# Design review: a minibinder for a pyrroline-5-carboxylate reductase domain

The target was a protein from the Terrabacteria group containing a pyrroline-5-carboxylate reductase catalytic N-terminal domain, and the starting design was a 69-residue minibinder.

Target sequence: MKIGILGAGHIGQALARLLAEAGHDVGLSNSRGPETLQDLTERLGHGIRAYSSEDAARFGELVIETVPFGHYNDLPTAQLNGKIVIDTANYYPERDGQIDLGGLSESAFMARHLGGARVVKAFNAIQAAHLESQGDVSQPLEERRAIPIASDDDEAKAVVSRLIEEIGFAPVDNGNLEQSKTQQPGTPIYGREATAAKARELLGLH

Starting design: MSNNEDEEEFLEKFLKMFEKFLEQFMKMLKKFKKNKDDDDDVDPESFFEAMMIILEEFIDDILDYDPPR

Modelled complex:
């Protein structure tokens, strides 16, 4: 499928390579413009192309958002309307400043901000180096590293779950976007290498 | 434009986050020591990975969304 990735940092680069190697058509963007990404996309290979953020969002049938949480107002909301958006971001008040989430989880706040996007929280609790190295499609699902996912949209969760499996991980359904508080920074799963069974225990699932 | 100012701000923000996560990790250790049943839930490597996620994201913020002046 066509996948647009917003942000060319560590997670964005890891997902771009993994998804392109899995056979997806990947567009990558950053905050400075596609001319700044030419060396990076050449090194990544696999037909990955550089876009502006608006064009990456327009290109993607699914979009992966990897920009720092504090820059949520820079997201191309119009181009994301109606699309599945994987939200990988974490809120760090020390980096992002004080943002009134109104009692919402990080991704519920993001979904409210984006309006019409079908938001799925995923990939927020894994180091990029481990995302690049720990996927193994030859392992049974129960032995793979778990990636928690959360969304109010069951169809969107199914799509994202298939992508997680394609890149060699085990998706773990963590419920709706409000429930995603249990995978945010400072929770037991954050930065934890665990199988799906252990991840469910760490998330407090039955 | 000063690389020294960006480096000082980066270090200050990162050290605040490091201290915060260290405090949270120490609280988790105290809870598990109280039970003494099984240390499988106590994982120092998860603290290290959490700090590496934060470091990557702070670096990415500086390089992607706060370019040097």
């Amino acid at each position: 499928m066509k996948i647009g990735i917003l942000g060319a940092g560590h997670i964005g680069q890891a997902l771009a390579r993994l998804l392109a190697e899995a056979g997806h058509d990947v567009g990558l963007s950053n905050s400075r413009g596609p001319e700044t990404l030419q060396d990076l996309t050449e090194r990544l290979g696999h037909g990955i192309r550089a876009y502006s953020s608006e064009d990456a969002a327009r290109f993607g049938e699914l979009v992966i958002e990897t920009v720092p949480f504090g820059h949520y107002n820079d997201l191309p909301t119009a181009q994301l309307n109606g699309k599945i958006v994987i939200d990988t971001a974490n809120y760090y008040p020390e980096r992002d400043g004080q943002i009134d989430l109104g009692g919402l989880s990080e991704s519920a706040f993001m979904a409210r901000h984006l309006g019409g996007a079908r938001v799925v929280k995923a990939f927020n609790a894994i180091q990029a180096a481990h995302l690049e190295s720990q996927g193994d499609v030859s392992q049974p699902l129960e032995e793979r590293r778990a990636i928690p996912i959360a969304s109010d949209d069951d169809e969107a969760k199914a799509v994202v779950s298939r992508l997680i499996e394609e890149i060699g991980f085990a998706p773990v359904d963590n419920g709706n976007l409000e429930q995603s508080k249990t995978q945010q920074p400072g929770t037991p799963i954050y930065g934890r290498e665990a199988t799906a069974a252990k991840a469910r225990e760490l998330l407090g699932l039955h | 434009m000063s690389n020294n100012e960006d480096e000082e701000e980066f270090l200050e923000k990162f050290l605040k986050m490091f201290e915060k996560f260290l405090e949270q990790f120490m609280k988790m250790l105290k809870k598990f020591k109280k039970n003494k049943d099984d240390d499988d839930d106590v994982d120092p490597e998860s603290f290290f990975e959490a700090m590496m996620i934060i470091l990557e994201e702070f670096i990415d913020d500086i390089l992607d969304y706060d370019p040097p002046r």

All structures and binding effects described here were computed, and none was checked by experiment.

Helix 2 of the binder made most of the initial contacts. Its A50, I53, I54 and F58 lay against a surface that included target Y190, A125, I126 and Y92. Binder E49, E56, E57, D60 and D61 formed hydrogen bonds along the site, and Y65 rested near target P68 and H71. Helix 1 reached target E94, while an acidic binder loop approached target R192 and K198.

Each trial mutated the reference, meaning the best design up to that point, and was compared with it.

## Trial 1: E57→F

The E57→F change was predicted to hurt binding severely. Binder E57, on helix 2, had hydrogen-bonded to target N90 and Y92 and formed a salt bridge with R95. The variant could not be placed reliably on the target, probably because a bulky phenyl ring can make none of those polar interactions.

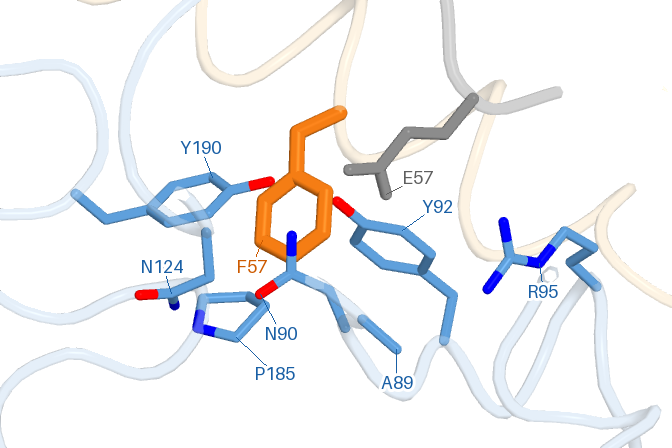
E57→F overlaid on the reference pose near target N90, Y92 and R95, with the old side chain gray, the new one orange and target residues blue. In every panel, a dashed line is a polar contact in that particular model; the discussion ignores those that don't recur across predictions.

## Trial 2: Y65→I

Engineered into the reference, Y65→I was predicted to preserve binding. The tyrosine at the end of helix 2 had rested against target S31, V67, P68 and H71, whereas isoleucine found no lasting contact. The ring therefore seemed to contribute little despite its broad footprint. The reference kept Y65.

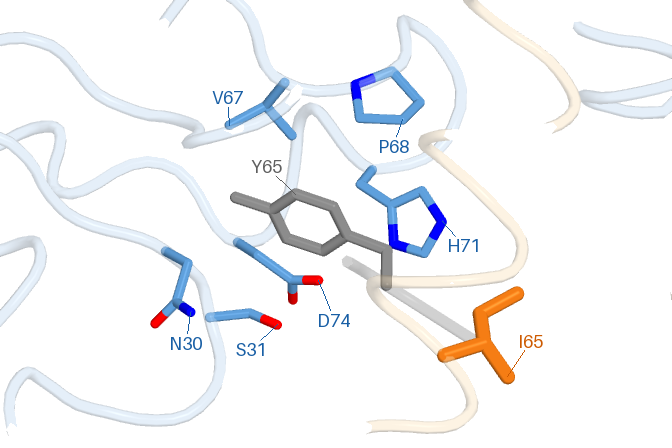
Y65→I beside target S31, V67, P68 and H71.

## Trial 3: D43→N + I53→E + L63→F

Predicted binding under D43→N + I53→E + L63→F was greatly impaired, with no dependable pose. Binder D43 had paired with target R192, I53 had nestled among target A125, I126, Q127 and Y190, and L63 had only grazed target R32. Forcing a carboxylate into the largely nonpolar seat of I53 was a plausible cause, but no mutation was isolated.

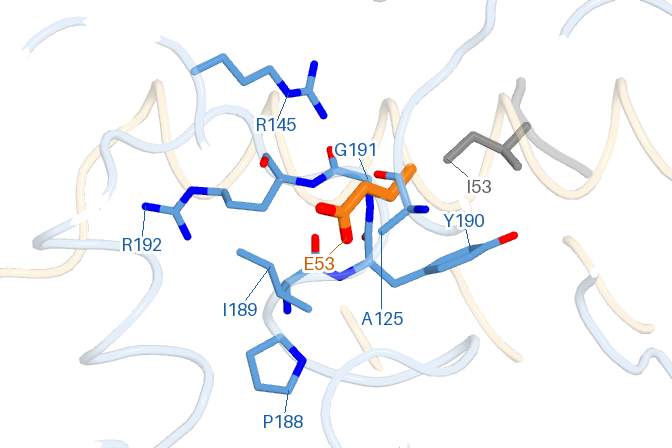
I53→E overlaid on the reference pose near target A125, P188 and Y190.

## Trial 4: A50→G + M52→G + Y65→M

Against the reference, A50→G + M52→G + Y65→M was predicted to be far weaker, and its placement was uncertain. Binder A50 had touched target Y190, and M52 had touched target Q127. Glycines remove such packing and tend to destabilize a helix. Since Y65 had already proved replaceable, they were the likelier cause, though methionine was not tested alone.

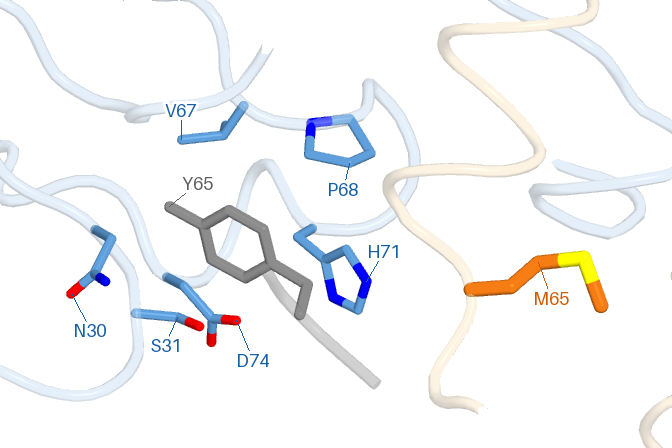
Y65→M overlaid on the reference pose near target V67, P68 and H71.

## Trial 5: D41→E

The D41→E change was neutral for predicted binding and was not retained. Binder D41, in the loop, had formed a salt bridge with target K198 while sitting near the like-charged E201. The longer glutamate had no consistent partner, but binder D40 took over both relationships, suggesting that neighboring acids could stand in for each other.

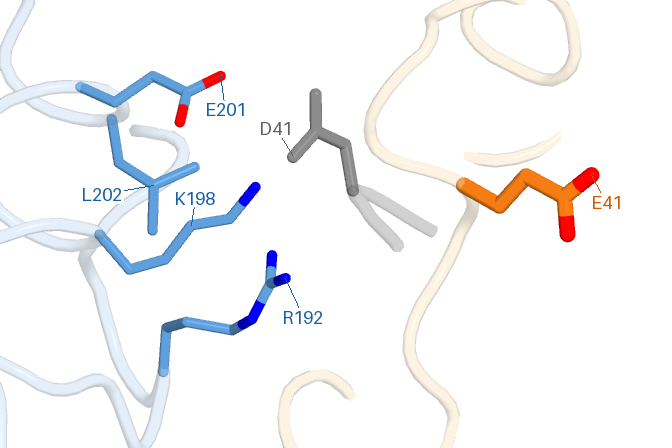
D41→E near target R192, K198 and E201.

## Trial 6: K20→R

Introduced into the reference, K20→R tightened predicted binding and was carried forward. On helix 1, the lysine's salt bridge with target E94 gave way to arginine lying against that residue. Elsewhere, binder E57 lost its salt bridge with target R95, and binder P67 left target R32. Arginine offers a broader charged surface, but these contacts did not explain the gain.

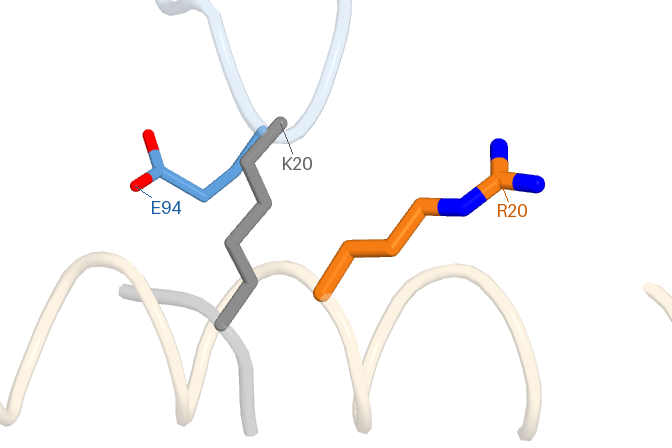
K20→R beside target E94, with the earlier binder overlaid on the new pose.

## Trial 7: K31→E + A50→G + E56→R

Binding under K31→E + A50→G + E56→R was predicted to be badly impaired, and no trustworthy pose emerged. In the reference, binder K31 on helix 1 had hydrogen-bonded to the backbone of target G186. Binder A50 had met target Y190, while E56 had hydrogen-bonded to target Q127 and the A128 backbone. Either charge reversal or the glycine could have been responsible.

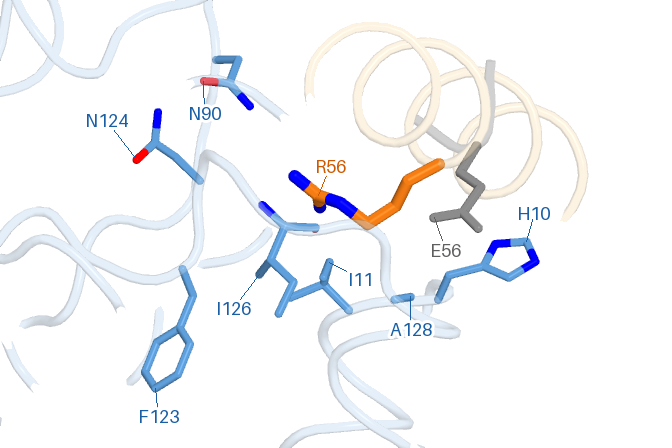
E56→R overlaid on the reference pose near target H10, I126 and A128.

## Trial 8: L63→E

Compared with the reference, L63→E was predicted to be equivalent. The leucine on helix 2 had only brushed target R32. The glutamate hydrogen-bonded to that residue through its own backbone, with no salt bridge, so the side chain appeared peripheral. The reference kept L63.

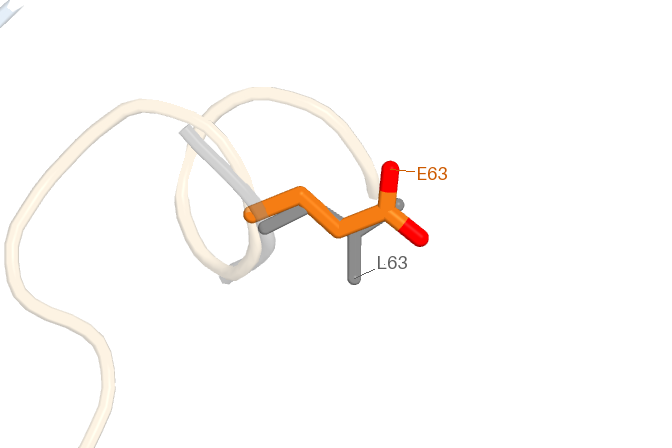
L63→E, with no target residue near enough to be drawn.

## Trial 9: D60→N

The D60→N change was predicted to hurt binding sharply, leaving no reliable pose. Binder D60, on helix 2, had sat against target G9 and H10, hydrogen-bonding to both the backbone and side chain of H10. Asparagine is nearly the same size but loses the charge and swaps an acceptor oxygen for a donor. This glycine-rich part of the target apparently needed the carboxylate itself.

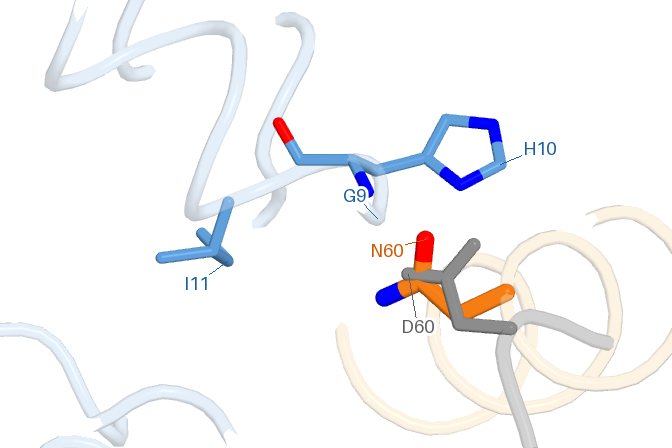
D60→N overlaid on the reference pose near target G9, H10 and I11.

## Trial 10: Q24→W + E56→G + D66→N

Built into the reference, Q24→W + E56→G + D66→N loosened predicted binding. Binder W24 leaned on target E94, which glutamine had scarcely reached, and N66 lost a faint contact with target R32. Binder G56 gave up the glutamate's interactions with target H10, Q127 and A128, and D41 lost its salt bridge with target K198. Stripping position 56 may have mattered most, but this was not tested separately.

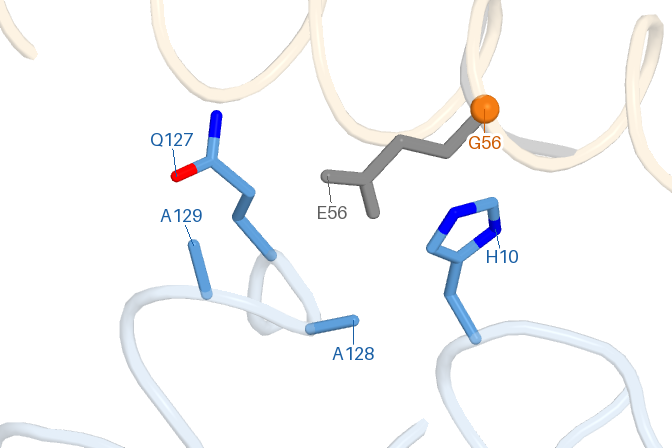
E56→G near target H10, Q127 and A128.

## Trial 11: F58→A

Predicted binding under F58→A was impaired. The phenylalanine on helix 2 had lain against target Y92 and R95, and alanine kept neither contact. Binder E57 regained its salt bridge with target R95, but this apparently could not make up for the lost aromatic surface.

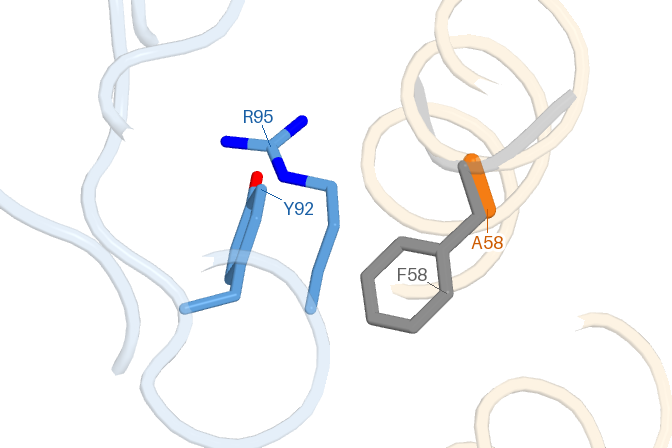
F58→A beside target Y92 and R95.

## Trial 12: K31→E

Relative to the reference, K31→E was predicted to be much weaker. Binder K31 had hydrogen-bonded to the backbone of target G186, whereas glutamate made no stable contact. Lysine can donate to a backbone carbonyl, which a carboxylate would repel. This mutation alone could have accounted for trial 7, leaving the effects of its companions there unresolved.

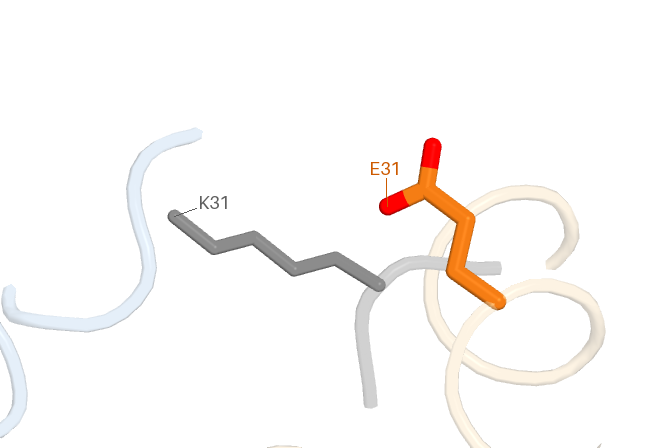
K31→E, with the earlier binder overlaid on the new pose and no target residue near enough to be drawn.

## Trial 13: E49→N

The E49→N change was predicted to help binding and entered the reference. The glutamate on helix 2 had hydrogen-bonded to target H130 and the Q127 backbone, and paired with R145. Asparagine traded these for a hydrogen bond to the backbone of target G191. Elsewhere, binder P67 returned to target R32, E56 lost its hydrogen bond to target Q127, and E45 came near the like-charged target E193. A short neutral amide may have suited this spot better, although the contacts gave no clear reason.

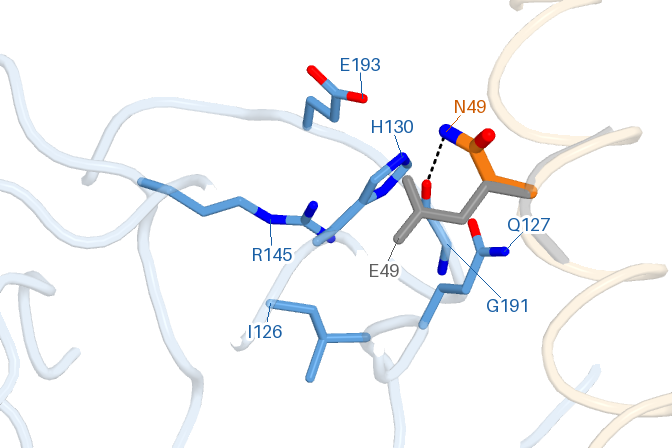
E49→N among target Q127, H130, R145, G191 and E193.

## Trial 14: K31→Y

Placed in the reference, K31→Y greatly loosened predicted binding. Tyrosine only skimmed target G186, losing the lysine's hydrogen bond to that backbone. Binder F58 also left target E94, while D41 gained contact with target L202. Together with the glutamate result, this suggested a preference for a long, flexible, positive side chain here.

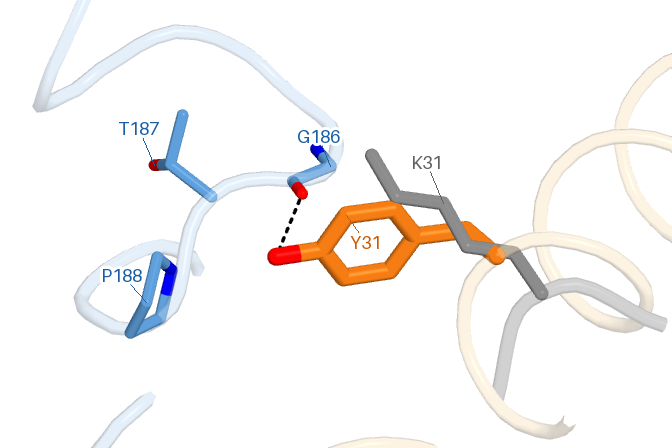
K31→Y beside target G186, T187 and P188.

## Trial 15: D41→E + N49→Y + A50→R

Binding under D41→E + N49→Y + A50→R was predicted to be severely impaired, with no credible placement. Binder D41 had paired with target R192 and K198, while N49 and A50 had fitted against target G191 and Y190. D41→E had been neutral earlier, so crowding by the bulky replacements on helix 2 was the likelier explanation.

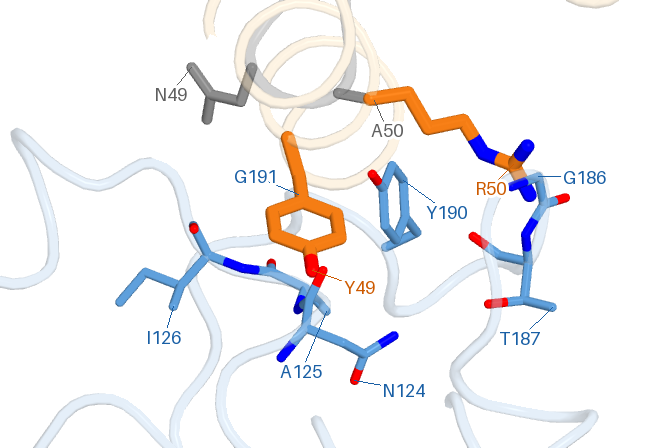
N49→Y + A50→R overlaid on the reference pose near target I126, Y190 and G191.

## Trial 16: E23→K + E45→K + S46→T

Set against the reference, E23→K + E45→K + S46→T was predicted to be stronger and was carried forward. Binder K45, on helix 2, replaced a like-charge approach to target E193 with a salt bridge. Binder K23, on helix 1, settled against target E94, which glutamate had hardly reached, and T46 kept the serine's contact with target R192.

Binder Q24 also gained contacts with target Y92 and E94, and M28 with target G186, while D41 lost its salt bridges. Better charge matching was a reasonable explanation, but no single mutation could be credited.

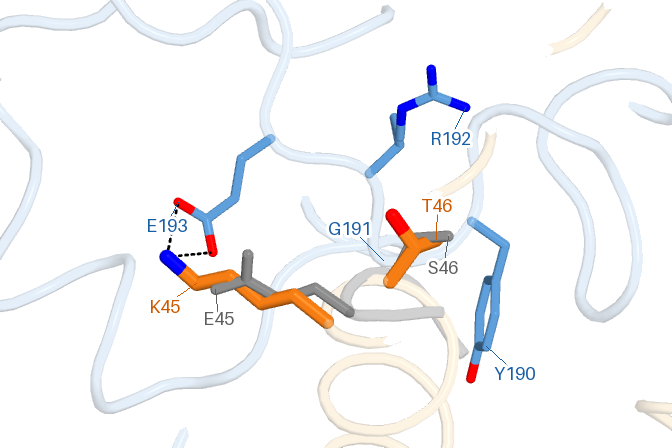
S46→T + E45→K near target R192 and E193.

## Trial 17: K16→A + M52→G + R69→D

The K16→A + M52→G + R69→D change hurt predicted binding. Binder positions 16 and 69 had no persistent target contact before or after, and position 52 stayed marginal to target Q127. Elsewhere, binder Q24 lost its hydrogen bond to the target E94 backbone, K45 lost packing with target E193, and the loop's salt bridges rearranged. Direct contacts at the mutated sites explained little; a less stable helix or a more negative binder may have contributed.

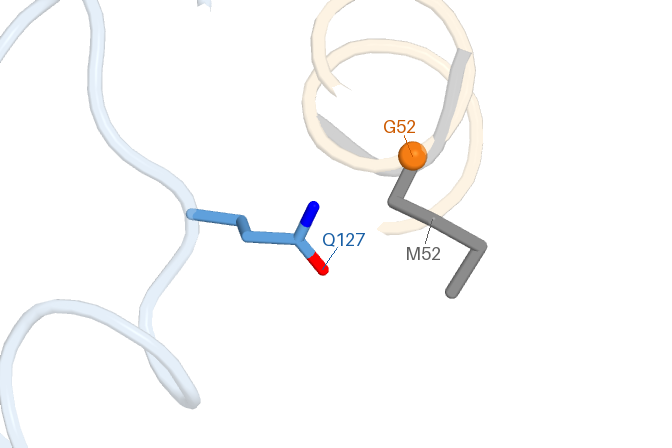
M52→G beside target Q127.

## Trial 18: K31→Y + F32→I + L63→E

Added to the reference, K31→Y + F32→I + L63→E loosened predicted binding. Binder Y31 only grazed target G186, against which lysine had rested. Binder I32 still touched G186 but lacked the backbone-to-backbone hydrogen bond seen with F32, and E63 again bonded to target R32 through its backbone. Binder R20, D40 and D64 also lost polar contacts. The earlier single mutations pointed toward K31→Y, although the drop was smaller in this different background and the role of F32→I remained unknown.

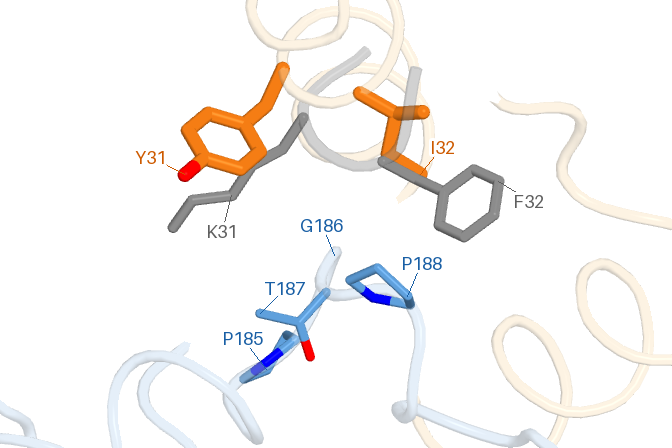
F32→I + K31→Y near target P185, G186 and P188.

## The resulting design

The best design came from trial 16 and carried K20→R + E23→K + E45→K + S46→T + E49→N. It was predicted to bind far better than the starting design, with a confidently modeled interface.

Final sequence: MSNNEDEEEFLEKFLKMFERFLKQFMKMLKKFKKNKDDDDDVDPKTFFNAMMIILEEFIDDILDYDPPR

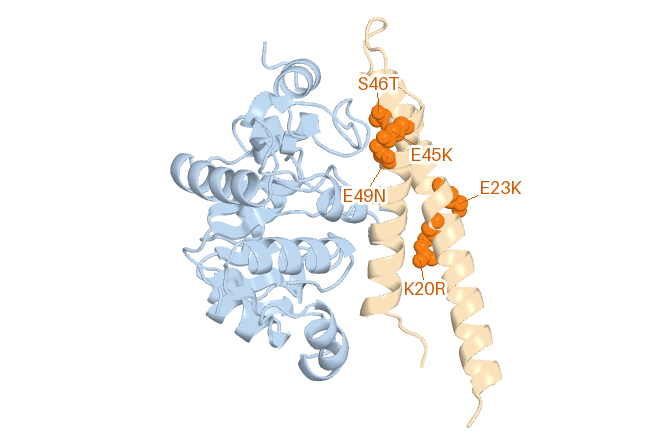
The whole final complex, with the target pale blue, the binder pale orange and side chains that differ from the start as orange spheres.

## What the predictions favor on this target

The clearest preferences came from single mutations. The predictions favored carboxylates at binder D60, facing target G9 and H10, and at E57, facing target N90 and Y92. They also favored the ring of F58 against target Y92 and R95, and lysine at binder position 31 beside target G186. Asparagine at 60, phenylalanine at 57, alanine at 58, and glutamate or tyrosine at 31 were all changes to avoid.

Arginine was preferred to lysine at binder position 20, near target E94, and asparagine to glutamate at 49, near target G191. Lysines at binder positions 23 and 45, facing target E94 and E193, were favored as a set with T46.

Evidence from combined mutations was less certain. It supported a small A50 and a hydrophobic I53 against target Y190, and keeping E56 near target H10 and A128. It argued against glycines in helix 2 and bulky side chains at 49 and 50. Binder positions 41, 63 and 65 each tolerated a substitution without a predicted gain, so an existing contact did not by itself show that a side chain was needed.